The target is a DUF3783 domain-containing protein from Gemmiger.

Target sequence: MKAHIHQDPRALLLWGIFPETPGCDELLRRAAAFRLNPRFVGAADFDTTIGDLCAGKASVPVQNLPDPLPLADTRAMIVGGLRYDNGDLNAWLDAVKKTGLTFPVRAAVTPTSAAWTLGHLLEELSAEHAALGSSQAEQAQ

Starting minibinder sequence: DEDEDEDEDEEERKKMLKKLVDLAARYLIRILGADPDDNVEVAKKYFERFKDKLEEYVKAVGGDDLTSEELKEIEDQYENMEKQLEKLEDKKKQ

Folding the sequences together gives this model.
């Protein structure tokens, strides 16, 4: 048996947001307090697995990029290494609310999704968001 | 011949359970981060979809075929989401 122990890295993958976005400095300060390693992800990361991104590995070259990109106009947050059962995930989400930033799409890394590419995960989240997140259908244009 | 079919059925059952548990984990974070003012109804939709998938799973495998560990995992995920949804609804009333 290898001495390798599976441990989820504490990581924060940020889609659809930029370092200059208001509130982002505070988000990153709070991420540091939770020992989350932040990473802004984009189209260049589409073919890299969530696990590799959370581990801080360099992204692999993208072969095919969908057009349009999934969640092109939507902020998403992908969090690894925080547990629900000890309250850490809850505390982190409360801290995010205090920054004033909103993330309509949120995901926690699971053993299954860690093996998916970023592009695959974003497509799944986009489909769920379109199907289940449309309580805003009553919003005026 | 029939014995090989039983092995394939058990592997499919395990895949369905893994998918159900991973789905629950994915949906829990959507409920936890919801804004009481805007997203309670969205959080309810995620919980209803999880309940629908759970019913499909129980019908597919039969409740008596589940191990104690599998039942506990399913119950824990259900209770986690239900409790968080109740908290979200309580905050909205405040």

All structures and effects on binding described here are computed predictions, not laboratory measurements.

## Candidate 1: Arg30Lys, Asp38Val

With Arg30Lys and Asp38Val, predicted binding gets worse. In the starting binder, Arg30 on helix 1 packs against target Val105 and Arg106 and makes a backbone hydrogen bond to the latter, while loop residue Asp38 has no steady contact. The candidate cannot be placed reliably on the target, so the cause is unresolved. The starting sequence remains the working design.

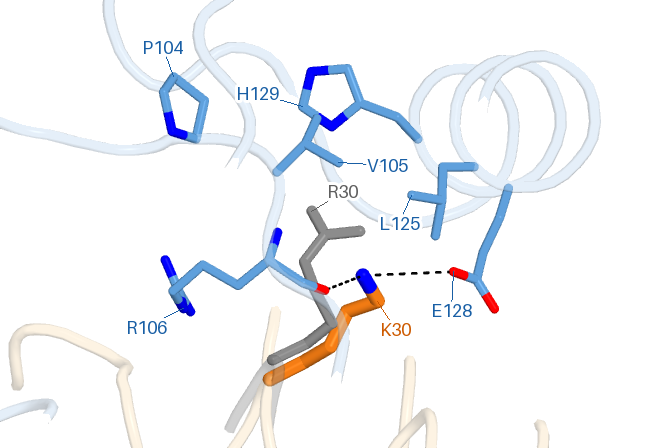
Arg30Lys near target Val105 and Arg106, with the old side chain gray, the new one orange and target residues blue. Here and below, any dashes link polar atoms that lie close in one sampled model; the text follows the consensus of the predictions, so the two can differ.

## Candidate 2: Tyr27Gly, Asp38Lys, Tyr46Gln

This combination is predicted to bind far more loosely than the working design. Binder Tyr27 grazes target Glu128 and Leu132, and Tyr46 on helix 2 packs against the same leucine. No dependable pose emerges. Removing both rings may uncover Leu132, and glycine may destabilize helix 1, but the charge reversal at position 38 could also contribute.

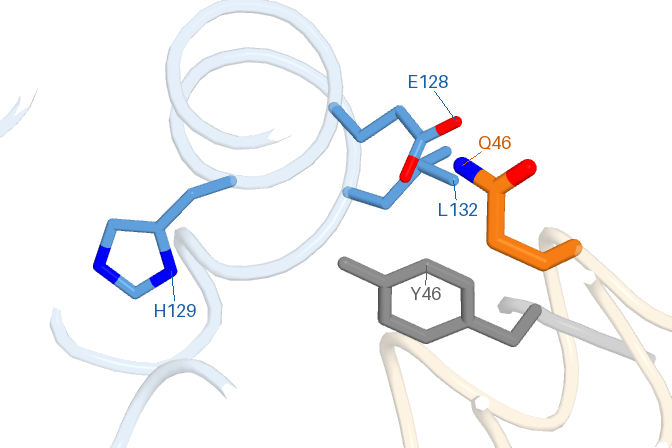
Tyr46Gln, overlaid on the earlier design's pose, near target Glu128, His129 and Leu132.

## Candidate 3: Leu32Glu, Tyr46Trp, Arg49Phe

This variant is dropped, with much weaker predicted binding and an uncertain pose. Binder Leu32 normally lies against target Tyr84, Leu89 and Leu93, a hydrophobic patch where a carboxylate would be costly to bury. That is a plausible cause, though the bulky replacements for Tyr46 and Arg49, which both pack on target Leu132, may matter too.

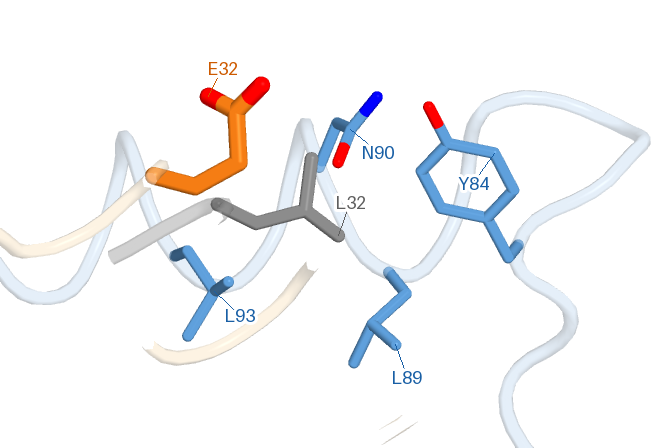
Leu32Glu beside target Tyr84, Leu89, Asn90 and Leu93.

## Candidate 4: Arg30Met

Relative to the working design, Arg30Met is predicted to bind better. Methionine preserves the packing on target Val105 and Arg106 and the backbone hydrogen bond, while binder Ile29 loses touch with target Leu89. The contacts alone do not explain the gain. A likely reason is that methionine offers a long, flexible chain without placing a positive charge beside Arg106, as arginine and lysine both would. This candidate becomes the working design.

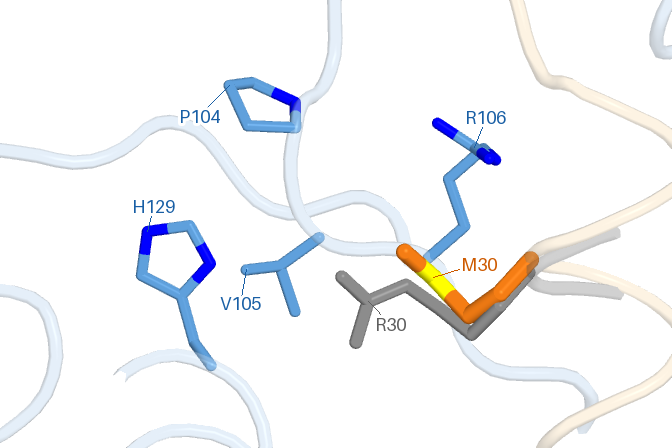
Arg30Met beside target Pro104, Val105, Arg106 and His129.

## Candidate 5: Asp22His, Ala25Ser, Ala34Asp

These substitutions greatly weaken predicted binding. Binder Asp22 packs on target Thr110 and Thr112 and hydrogen-bonds to Thr112; histidine bonds to Thr110 instead and reaches Trp116. Ser25, like the alanine, only brushes Thr110. In the binder's loop, Asp34 trades a backbone hydrogen bond to target Lys97 for packing and a salt bridge, while binder Lys91 comes close to that like-charged lysine. A new salt bridge evidently does not guarantee a better prediction.

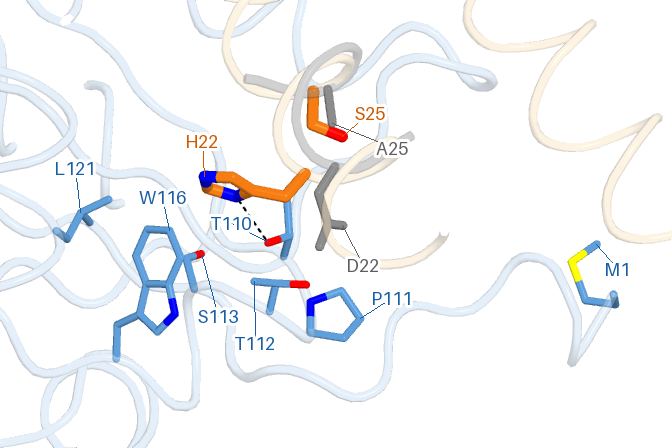
Asp22His and Ala25Ser near target Thr110, Thr112 and Trp116.

## Candidate 6: Ile29Thr, Leu32Met, Lys45Leu

After these substitutions, the target is expected to be bound about as well as before. Binder Thr29 keeps contact with target Arg106 and Ala107 but loses Leu93, Ala108 and the backbone hydrogen bond to Arg106. Met32 exchanges target Tyr84 for Asn90, and Leu45 gives up lysine's hydrogen bond to the target Ser134 backbone. New contacts, including binder Glu73 with target Tyr84, may compensate. The working design is unchanged.

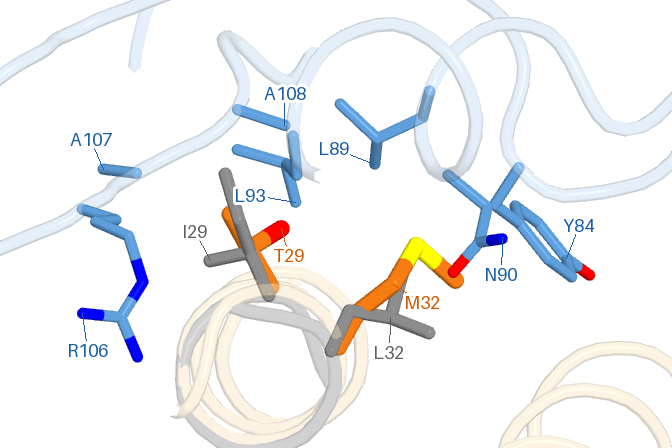
Ile29Thr and Leu32Met among target Tyr84, Leu89, Leu93 and Arg106 to Ala108.

## Candidate 7: Val21Tyr

With Val21Tyr, predicted binding stays about where it was. Binder Val21 has no steady contact, whereas the larger tyrosine reaches target Tyr84. However, binder Leu32 and Asn80 stop packing on that ring, and binder Gln84 loses its hydrogen bond to it. The gains and losses appear to cancel, and valine is retained.

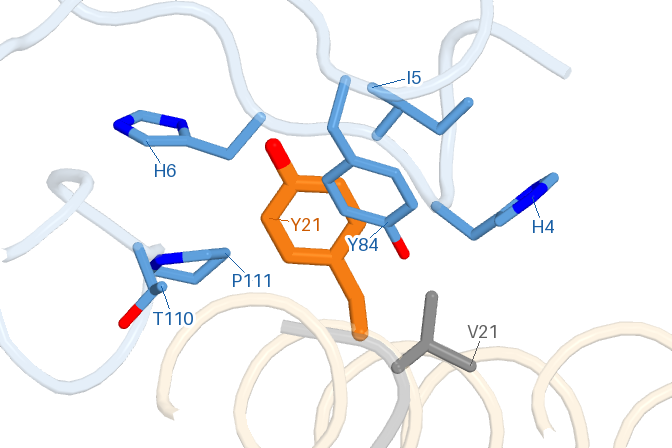
Val21Tyr near target Tyr84 and Thr110, with the old binder overlaid on the new pose.

## Candidate 8: Val42His, Tyr46Leu

This pair is predicted to bind much more loosely than the working design. On helix 2, binder Val42 packs against target Gly133, whereas histidine contacts Leu132 instead. Leu46 still touches Leu132, as the tyrosine does. A small residue may fit better against the glycine, or a broad ring may cover the leucine better; the pair cannot separate these possibilities.

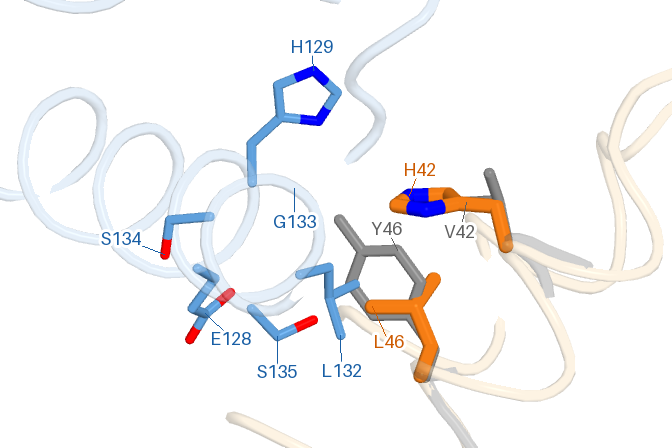
Val42His and Tyr46Leu near target Leu132, Gly133 and Ser134.

## Candidate 9: Asp22Asn

The Asp22Asn variant is set aside, as it is predicted to bind worse. Asparagine still packs on target Thr110 and Thr112, but its hydrogen bond goes to Thr110 rather than Thr112. Because the two side chains are nearly the same size, the result suggests that the carboxylate itself matters, perhaps as a stronger acceptor for threonine hydroxyls.

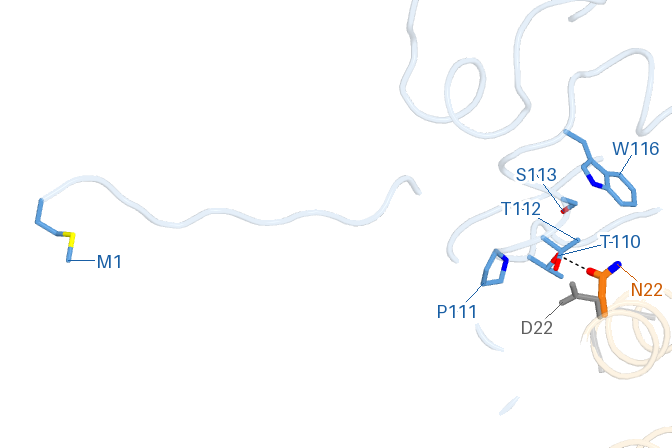
Asp22Asn beside target Thr110, Pro111 and Thr112.

## Candidate 10: Lys45Glu

Compared with the working design, Lys45Glu has lower predicted affinity. Glutamate keeps the binder's packing on target Leu132 but loses the hydrogen bond to the Ser134 backbone. Candidate 6 loses that bond too, without a net penalty, so the negative charge may be the greater problem, possibly because target Glu138 lies nearby.

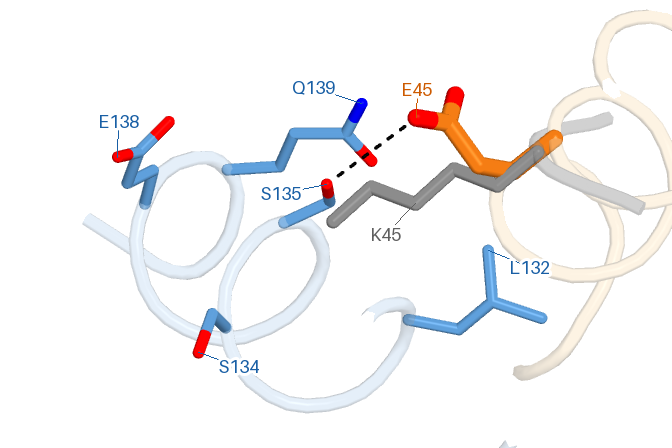
Lys45Glu near target Leu132, Ser134 and Glu138.

## Candidate 11: Ile29Val, Asn39Asp

Ile29Val with Asn39Asp improves predicted binding. Binder Val29 retains isoleucine's packing on target Leu93, Arg106, Ala107 and Ala108, along with the backbone hydrogen bond to Arg106. Position 39 has no steady contact before or after. Binder Leu32 gains a backbone hydrogen bond to target Lys97, so the smaller valine may let helix 1 settle more closely, although neither substitution is tested alone. Both enter the working design.

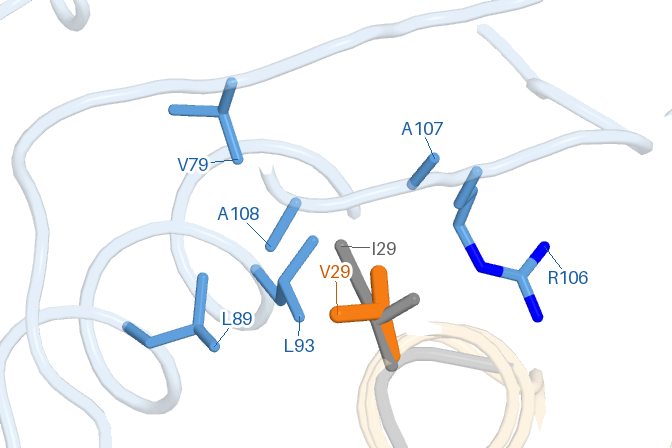
Ile29Val among target Leu89, Leu93 and Arg106 to Ala108.

## Candidate 12: Leu28Phe, Ala34Asp

Following these substitutions, the target is expected to be bound far less well. In the working design, Leu28 packs on target Tyr84 and Ala34 makes a backbone hydrogen bond to target Lys97. The candidate has no trustworthy pose to compare. Ala34Asp also appears in candidate 5, which makes it suspect, but crowding by phenylalanine is possible as well.

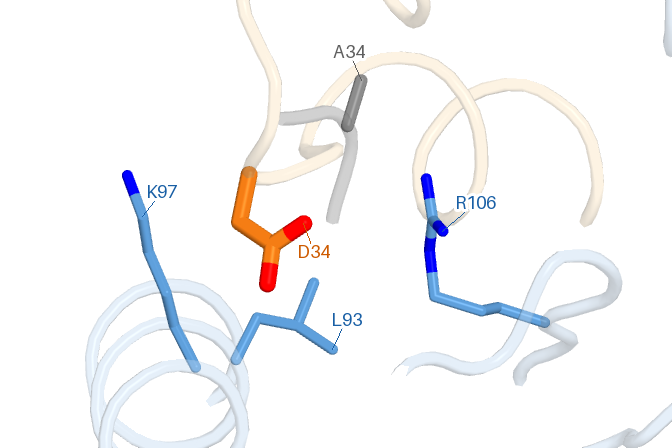
Ala34Asp near target Leu93, Lys97 and Arg106.

## Candidate 13: Leu32Gln, Lys45Arg, Asp76Gly

With this set, predicted binding gets worse. Binder Gln32 still touches target Asn90 and Leu93 but loses Tyr84, Leu89 and the backbone hydrogen bond to Lys97. Arg45 keeps its packing on target Leu132 and bonds to that residue's backbone, while position 76 remains out of steady contact. Binder Gln84 also lets go of target Tyr84. As in candidate 3, a polar side chain at position 32 is a plausible liability.

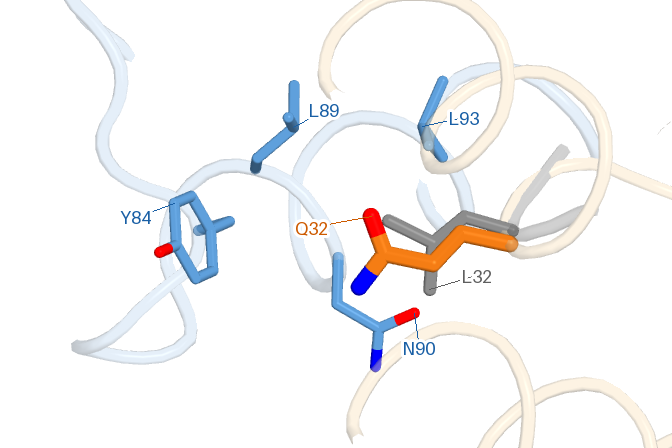
Leu32Gln beside target Tyr84, Leu89, Asn90 and Leu93.

## Candidate 14: Arg26Tyr, Gly33Ile

This pair is predicted to be far looser than the working design. Binder Arg26 forms a salt bridge with target Glu128; tyrosine abandons it and packs on Thr110, Ser113, Trp116 and Leu121. Ile33 presses against target Leu89, Leu93, Arg106 and Ala107, where glycine makes only glancing contact with the surface. The binder shifts, and its Asp22 leaves target Thr110. The added bulk seems to displace helix 1 from a better position.

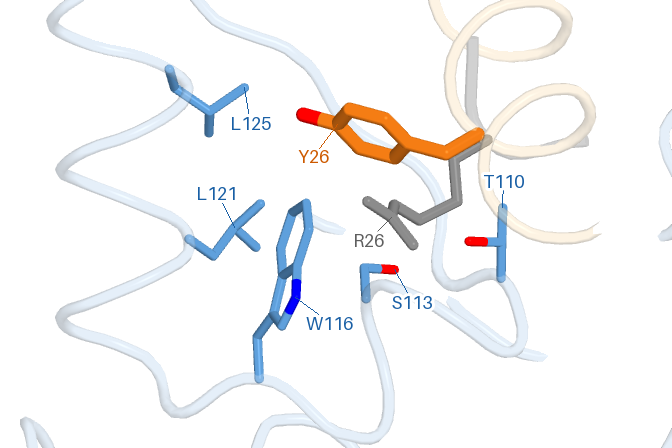
Arg26Tyr near target Thr110, Trp116 and Leu121, with the old binder overlaid on the new pose.

## Candidate 15: Asp22Leu, Asn80Val

This variant is discarded, with much poorer predicted binding. Binder Leu22 leaves target Thr110 and Thr112 for Trp116, Leu121 and Glu124, while Val80 on helix 3 packs on target Tyr84 as asparagine does. The pose moves, breaking the salt bridge from binder Arg26 and the backbone hydrogen bond from binder Val29. Together with candidate 9, this suggests that Asp22 helps hold helix 1 in register.

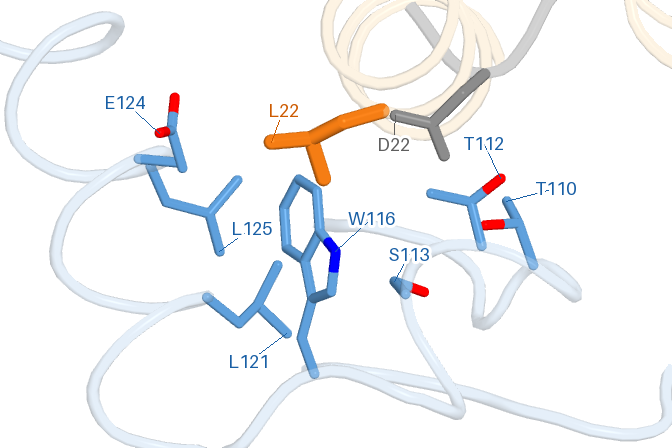
Asp22Leu near target Thr110, Thr112, Trp116, Leu121 and Glu124.

## Candidate 16: Leu23Met, Arg49Tyr, Gln84Asn

Relative to the working design, this combination is predicted to bind better. Binder Leu23 skims target Glu128, and methionine makes no steady contact. Tyr49 packs on target Leu132, as arginine does. Binder Asn84 keeps the hydrogen bond to target Tyr84 but no longer packs against it. The aromatic ring at position 49 may cover Leu132 more effectively, though the contacts do not establish which substitution helps. All three are kept.

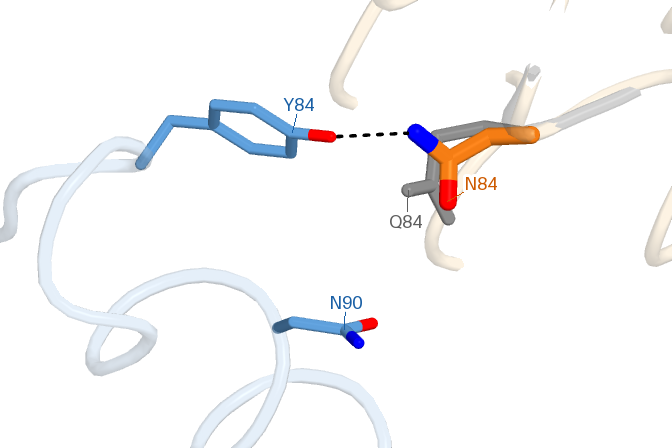
Binder Gln84Asn beside target Tyr84 and Asn90.

## What the predictions favor

Candidate 16 is the best design overall, carrying Leu23Met, Ile29Val, Arg30Met, Asn39Asp, Arg49Tyr and Gln84Asn. Its modelled interface is confident, and it is predicted to bind far better than the starting binder.

Final sequence: DEDEDEDEDEEERKKMLKKLVDMAARYLVMILGADPDDDVEVAKKYFEYFKDKLEEYVKAVGGDDLTSEELKEIEDQYENMEKNLEKLEDKKKQ

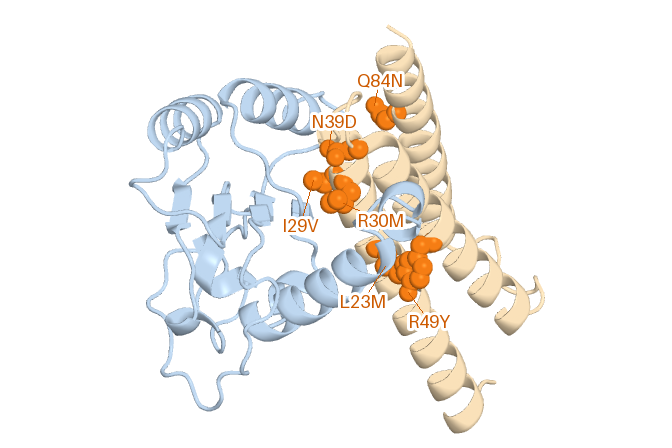
The final complex, with the target pale blue, the binder pale orange and side chains that differ from the start shown as orange spheres.

The predictions favor a hydrophobic center on binder helix 1. Leu28, Val29 and Leu32 together cover target Tyr84, Leu89 and Leu93, while Val29 and uncharged Met30 lie along the target's Val105 to Ala108 strand. Backbone hydrogen bonds to target Arg106 and Lys97 secure this end. Farther back along the helix, polar groups are favored: Asp22 at target Thr110 and Thr112, and Arg26 and Tyr27 at target Glu128.

On helix 2, the favored arrangement is a compact Val42 against target Gly133, with Lys45, Tyr46 and Tyr49 around target Leu132. Helix 3 supplies Asn80 and Asn84 to meet target Tyr84.

The clearest things to avoid are loss of the carboxylate at binder position 22 and a negative charge at 45. Evidence from combined substitutions also argues, less firmly, against polar residues at 32, aspartate at 34, extra bulk at 28, 33 or 42, and replacing Arg26 or Tyr46.